# Designing a minibinder against a PRC-barrel protein

The target is a PRC-barrel domain-containing protein from Haliea.

Target sequence: MRNLHGKESYKLQEGVDVDQGMPSSNLLGAQVYTADGVEIGVISELQIDPAAGIVRFACITRPERDAVLMPWAAMFRVKHKRGFVLTHRGEELLQQNKG

Starting binder: QSAIEFHAQYLGAASYGSYSEDYLVQRIMNIAYNIDTDDPAEIEELISELEKYRDQLSSDGRKDFRRAIKVLRARQ

Folding the sequences together gives this model.
């Protein structure tokens, strides 16, 4: 009967690659942080290249600042935060877009 | 920069950045921050695998790499 989950115990033994797809609606509203934990804003939009089938940018809406387009490769998901963290490159790009 | 890529005759010279350092760093950070194990032997094996990529990284990429290693070791 446990078709989707299999056995309950097997999920406790996994320390596996987390590069899995997920619905885009789960990414919208996700908080974005710097590596030091400073909250930047939330993902409000994903810019997808439909010819390549990839996400190129996330639009990050910031309180009292202009939104910024962050290259997708300049941040990574952190599951326990249910959010994203900027790489060093992402932080450099953020500084260049202070407006 | 939402330009459509029409230059298929550029052999292997993709302008997407799919092989860029940013992609490699993103994958390393994703693995380090999201691995689902506290077993020291598994963590050290993972660190050994990641170390194979260290020399490919620029100094900026190595800043992220050092943080990834620190995060993994903190789980022990």
């Amino acid at each position: 009967m446990r078709n989707l989950h299999g056995k309950e115990s097997y999920k406790l033994q996994e320390g596996v690659d987390v590069d899995q797809g997920m619905p885009s609606s789960n990414l919208l509203g996700a908080q974005v942080y710097t590596a030091d934990g400073v909250e930047i804003g939330v993902i409000s939009e994903l810019q997808i290249d439909p010819a390549a089938g990839i996400v190129r940018f996330a639009c990050i809406t910031r309180p009292e600042r202009d939104a910024v387009l962050m290259p997708w490769a300049a941040m990574f998901r952190v599951k326990h935060k249910r959010g994203f963290v900027l790489t060093h490159r992402g932080e450099e790009l953020l500084q260049q877009n202070k407006g | 920069q939402s330009a459509i890529e029409f230059h298929a005759q550029y052999l292997g010279a993709a302008s997407y950045g799919s092989y860029s350092e940013d992609y490699l760093v993103q994958r390393i950070m994703n693995i380090a921050y999201n691995i689902d194990t506290d077993d020291p032997a598994e963590i050290e094996e993972l660190i050994s695998e990641l170390e194979k990529y260290r020399d490919q990284l620029s100094s900026d990429g190595r800043k992220d790499f050092r943080r990834a290693i620190k995060v993994l070791r903190a789980r022990q």

All structures and binding effects here are model predictions, and experiments might show something different.

## Round 1: Lys63Leu

Lys63, on the binder's helix 4, rests against the target's His88. What happens when Lys63Leu removes its charge?

Prediction: The mutant comes out level with the starting design, which remains the baseline. Leucine also lies against His88, suggesting that this contact needs no positive charge.

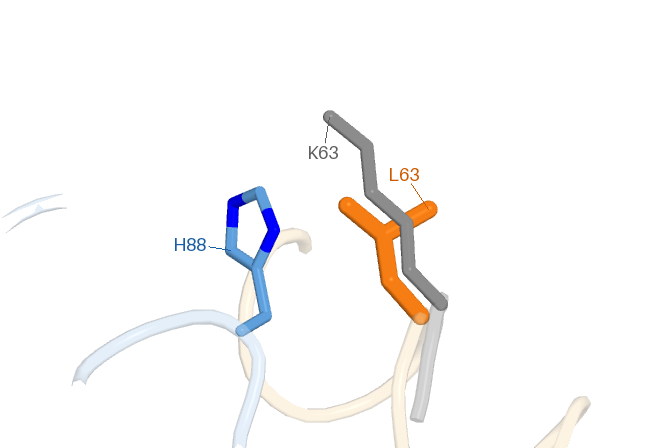
Lys63Leu beside the target's His88, with the old side chain in gray, the new one in orange and target residues in blue. The close-ups each come from a single predicted structure, whose polar contacts are dashed; the text counts only contacts that most of the models share.

## Round 2: Asn30Glu

Asn30, on binder helix 2, only grazes the target's Phe76 and Arg77. How does Asn30Glu fare?

Prediction: It comes out ahead and becomes the baseline. Glu30 forms a salt bridge with Arg77. Pairing opposite charges may help, although the binder also shifts, so the bridge need not be the cause.

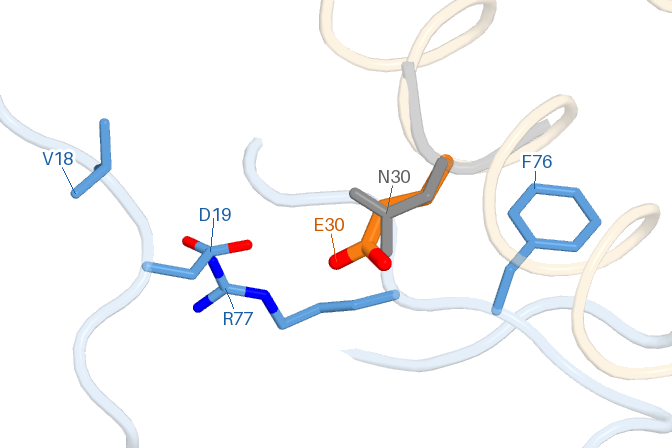
Asn30Glu with the target's Val18, Asp19, Phe76 and Arg77.

## Round 3: Tyr10Val

Tyr10, on binder helix 1, has no lasting contact with the target. Does shrinking it through Tyr10Val matter?

Prediction: Little changes, and the baseline stays. Valine likewise finds no regular partner on the target.

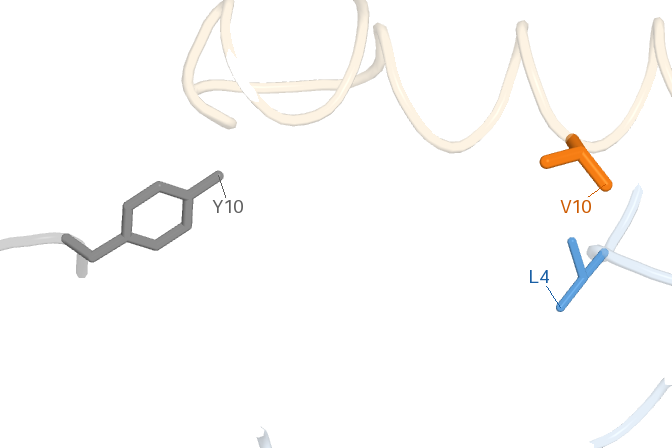
Tyr10Val near the target's Leu4, with the old binder overlaid on the new pose.

## Round 4: Tyr19Val and Asn34Glu

The binder's loop residue Tyr19 brushes the target's Arg56. Asn34, on helix 2, hydrogen-bonds to the target backbone at Arg77 and Lys79 and leans on Lys79. What do Tyr19Val and Asn34Glu do together?

Prediction: The pair comes out far behind and is dropped. Val19 has no consistent contact. Glu34 lies against the target's Val78 and Lys79 and keeps the backbone bond to Lys79, but loses the one to Arg77. A salt bridge from binder Asp22 to target Arg89 also disappears. Glutamate lacks asparagine's hydrogen-bond donor, a plausible cost, though the two mutations' effects cannot be separated.

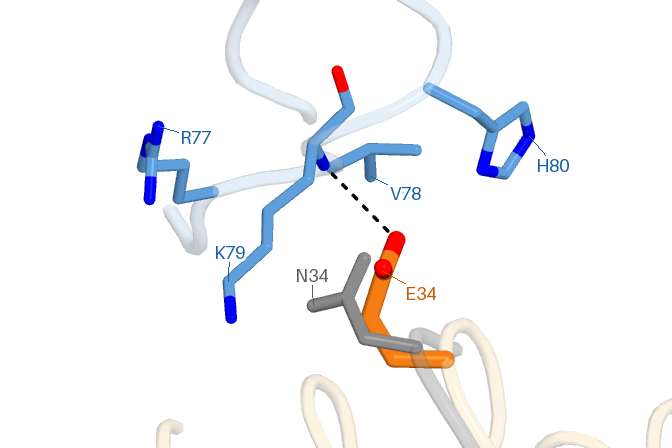
Asn34Glu with the target's Arg77, Val78, Lys79 and His80.

## Round 5: Asn34Tyr

What if Asn34Tyr alone puts an aromatic ring in place of the binder amide that bonds to the target backbone at Arg77 and Lys79?

Prediction: This design falls far behind, so Asn34 stays. Tyrosine presses against the target's Arg77, Val78 and Lys79, and binder Glu30 gains contact with target Phe76, but the backbone bonds are gone. Extra packing apparently cannot replace them.

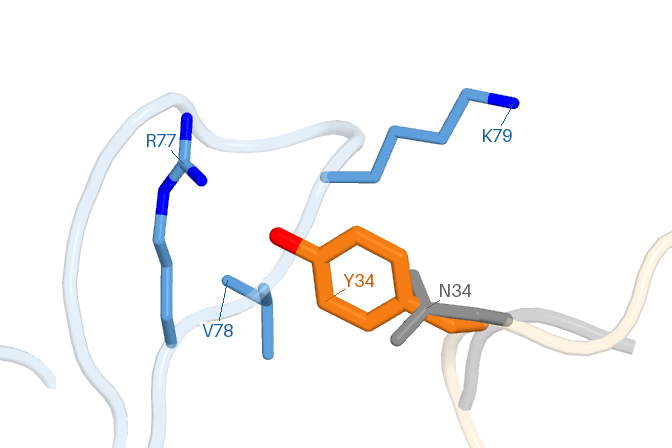
Asn34Tyr with the target's Arg77, Val78 and Lys79, the old binder overlaid on the new pose.

## Round 6: Tyr10Phe and Glu30Gly

The binder's Tyr10 has no regular target partner, while Glu30 pairs with the target's Arg77. Where do Tyr10Phe and Glu30Gly leave the design?

Prediction: It finishes about even with the baseline, which is kept. Gly30 loses the salt bridge and only skims the target's Phe76. Unless Phe10 compensates, the bridge seems dispensable, a reason for caution in interpreting round 2.

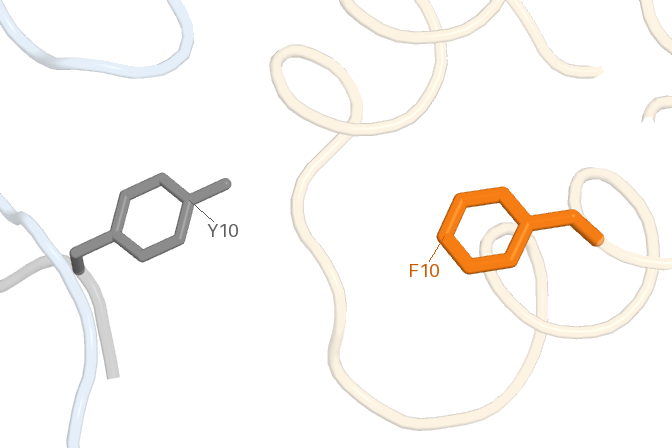
Tyr10Phe, with the old binder overlaid on the new pose and no target residue near enough to draw.

## Round 7: Tyr33Leu and Arg67Met

Tyr33, on binder helix 2, covers the target's Phe76 and Val78, and Arg67, on helix 4, meets the target's Ala35. What follows from Tyr33Leu with Arg67Met?

Prediction: The mutant lands far behind and is discarded. It cannot be placed reliably on the target, so its contacts are unknown. Losing the broad aromatic ring may be responsible, but so may losing the arginine, or both.

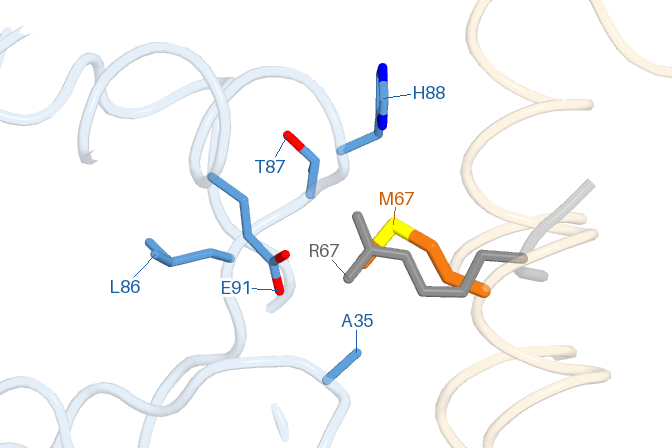
Arg67Met with the target's Ala35, Leu86, Thr87, His88 and Glu91.

## Round 8: Phe6Arg and His7Tyr

On binder helix 1, Phe6 sits against the target's Val68 and Leu93, while His7 makes no persistent contact. How do Phe6Arg and His7Tyr compare with the baseline?

Prediction: They come out roughly level and are not kept. Neither new residue engages the target consistently, so the hydrophobic contacts of Phe6 probably contribute little.

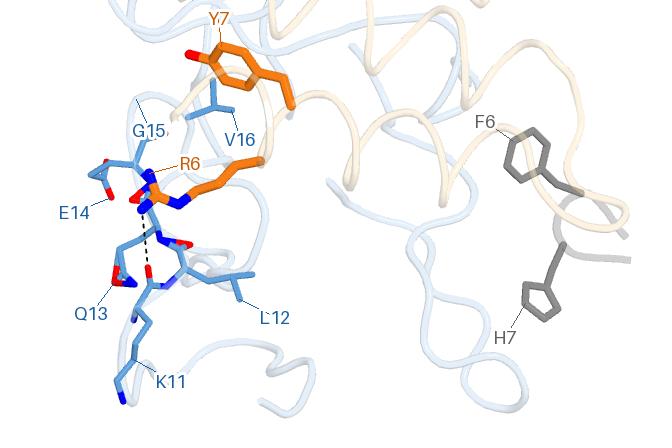
Phe6Arg and His7Tyr with target residues Lys11 through Val16, the old binder overlaid on the new pose.

## Round 9: Asp22Glu

Asp22, on binder helix 2, touches the target's Ala73 and Arg89 and forms a salt bridge with the latter. What does the extra methylene of Asp22Glu do?

Prediction: The result is a near tie, and Asp22 stays. Glu22 keeps the bridge but loses the packing, while binder Glu30 settles against target Phe76. Either acid seems able to serve Arg89.

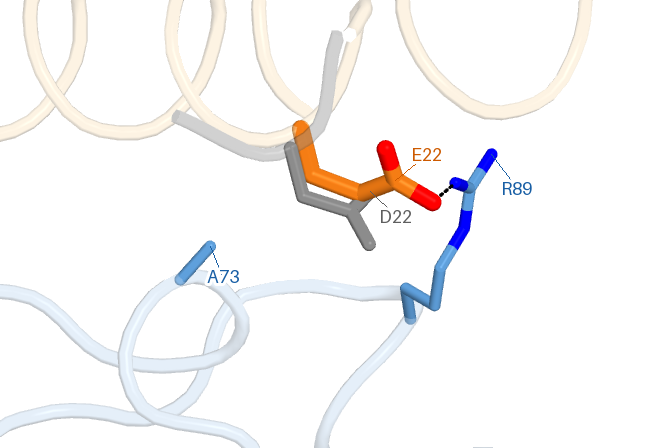
Asp22Glu with the target's Ala73 and Arg89.

## Round 10: Tyr23Thr and Asp60Leu

Tyr23, on binder helix 2, just reaches the target's Ala73. Asp60, on helix 4, sits near the target's Glu92, which is also negative. What is the effect of Tyr23Thr and Asp60Leu?

Prediction: Together they come out ahead, and both join Glu30 in the baseline. Thr23 still only grazes Ala73, whereas Leu60 nestles against the target's His88 and Arg89. Trading charge repulsion for packing is a likely explanation, but neither mutation is tested alone.

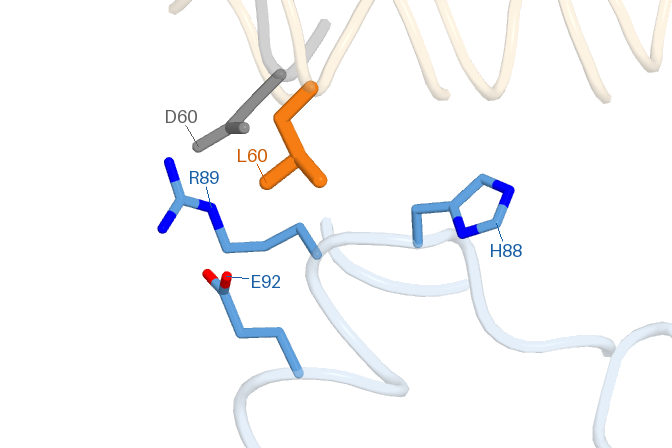
Asp60Leu with the target's His88, Arg89 and Glu92.

## Round 11: Arg62Lys and Lys63Leu

On binder helix 4, Arg62 has no stable target contact and Lys63 lies against the target's His88. Do Arg62Lys and Lys63Leu change the picture?

Prediction: The design comes out neither ahead nor behind, so the baseline holds. Lys62 remains unengaged, and Leu63 preserves the His88 contact, as in round 1.

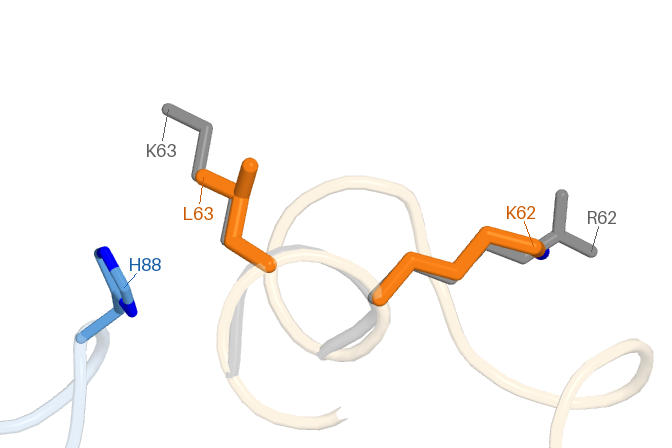
Lys63Leu and Arg62Lys with the target's His88.

## Round 12: Glu49Val and Lys63Leu

Glu49, on binder helix 3, lacks a regular target partner. What happens when Glu49Val accompanies Lys63Leu, which replaces the lysine resting on the target's His88?

Prediction: The combination runs about level and is set aside. Val49 gains no lasting contact, and leucine again appears to stand in for lysine against His88.

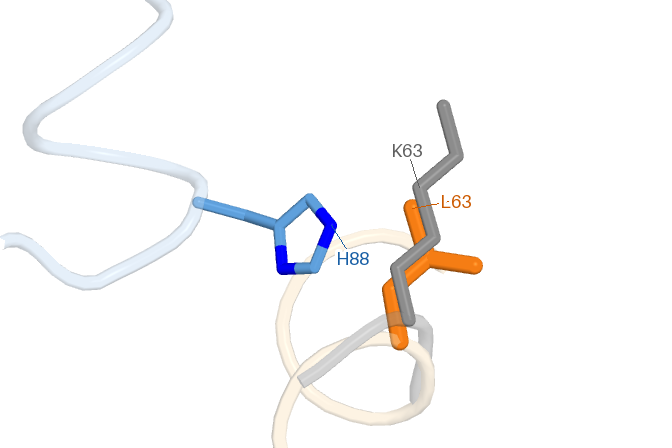
Lys63Leu next to the target's His88.

## Round 13: Gln56Lys

Gln56, also on binder helix 3, makes no sustained contact with the target. Does adding a positive charge through Gln56Lys matter?

Prediction: There is no clear difference, and the baseline stands. Lys56 finds no steady partner for its charge.

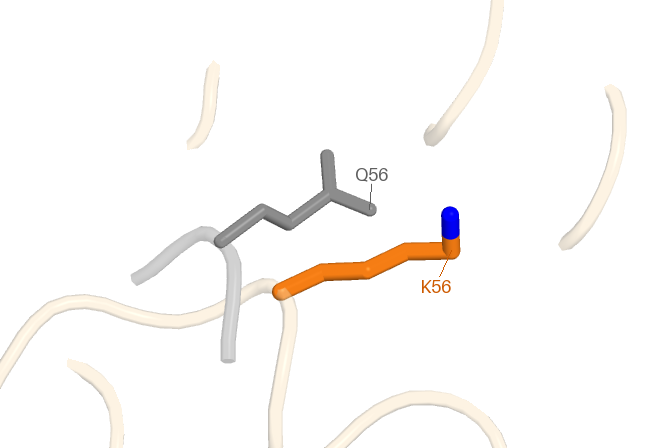
Gln56Lys, with no target residue close enough to show.

## Round 14: Tyr33Gln

The binder's Tyr33 lies over the target's Phe76 and Val78. How does the design respond to Tyr33Gln?

Prediction: It comes out behind, and Tyr33 is retained. Glutamine reaches the same residues, but a flexible polar side chain probably covers this hydrophobic patch less well than a ring. That fits round 7, where the ring is also lost.

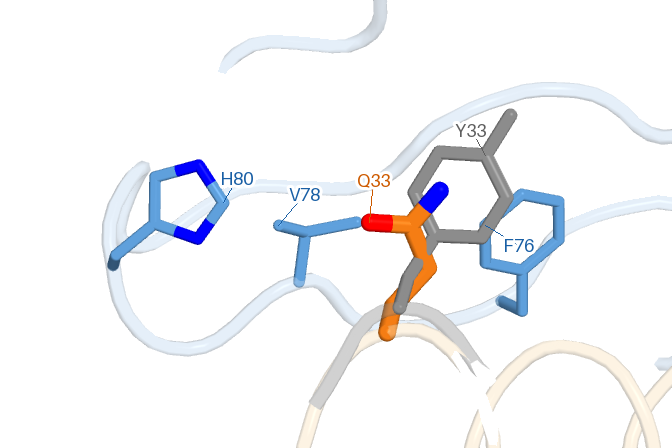
Tyr33Gln with the target's Phe76, Val78 and His80.

## Round 15: Phe6Arg

In the current baseline, the binder's Phe6 no longer touches the target consistently. What does Phe6Arg do by itself?

Prediction: It comes out about even and is not adopted. Arg6 makes no lasting contact either, supporting the inference that this position matters little.

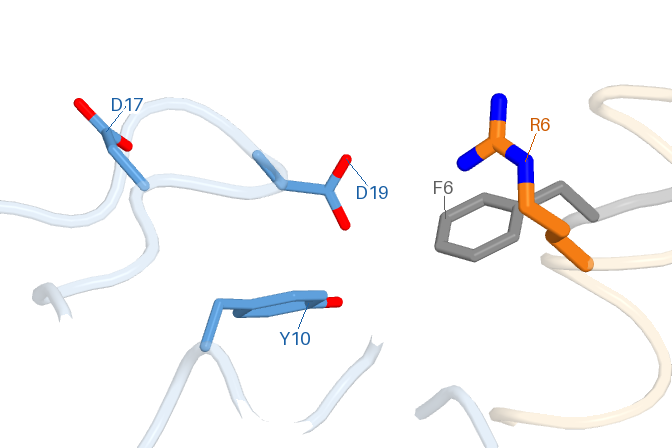
Phe6Arg with the target's Tyr10, Asp17 and Asp19.

## Round 16: Ser2Asn

Ser2, at the beginning of binder helix 1, has no persistent target contact. Where does Ser2Asn land?

Prediction: It roughly matches the baseline, which stays. The larger polar side chain picks up no regular partner.

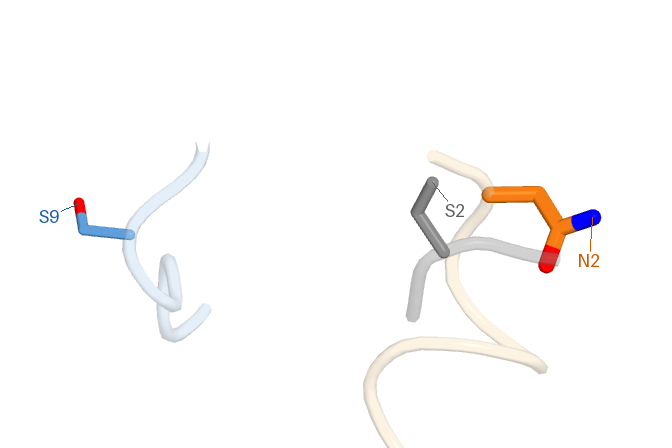
Ser2Asn near the target's Ser9.

## What this target wants from a binder

The best design is the one from round 10, carrying Tyr23Thr, Asn30Glu and Asp60Leu. It comes out ahead of the starting binder in the prediction, and its interface is modelled with confidence.

Final binder: QSAIEFHAQYLGAASYGSYSEDTLVQRIMEIAYNIDTDDPAEIEELISELEKYRDQLSSLGRKDFRRAIKVLRARQ

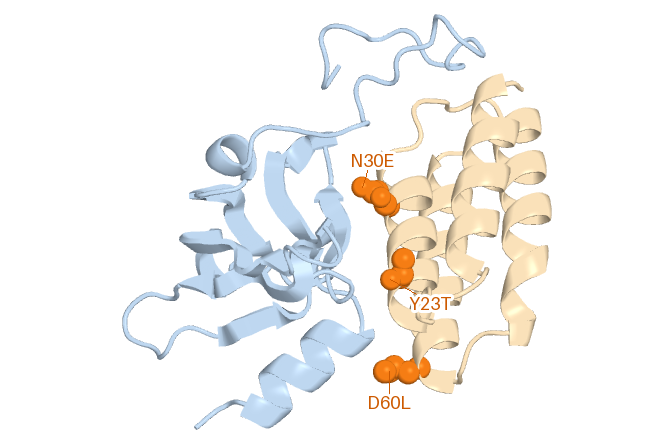
The whole final complex, with the target in pale blue, the binder in pale orange and side chains that differ from the start as orange spheres.

Binder helices 2 and 4 carry the modelled interface. On helix 2, the predictions favor an aromatic ring at position 33 over the target's Phe76 and Val78, and asparagine at 34 to bond with the target backbone at Arg77 and Lys79. Either aspartate or glutamate at 22 pairs with the target's Arg89. Glutamate is favored over asparagine at 30, although glycine does about as well alongside Tyr10Phe. The binder's Gln26 bonds to the target backbone at Trp72 and Met75 and, like Met29, rests on Phe76, but neither position is varied.

On helix 4, the predictions favor leucine at 60 against the target's His88 and Arg89, at least together with Thr23. Position 63 accepts lysine or leucine. The binder's Asp64 and Arg67 both hydrogen-bond to His88 in the final model, though their individual importance is untested.

The predictions argue against giving up the ring at 33 or the amide at 34 and, more tentatively, against an acid near the target's Glu92. The mutations tried on helices 1 and 3 make little difference to predicted binding.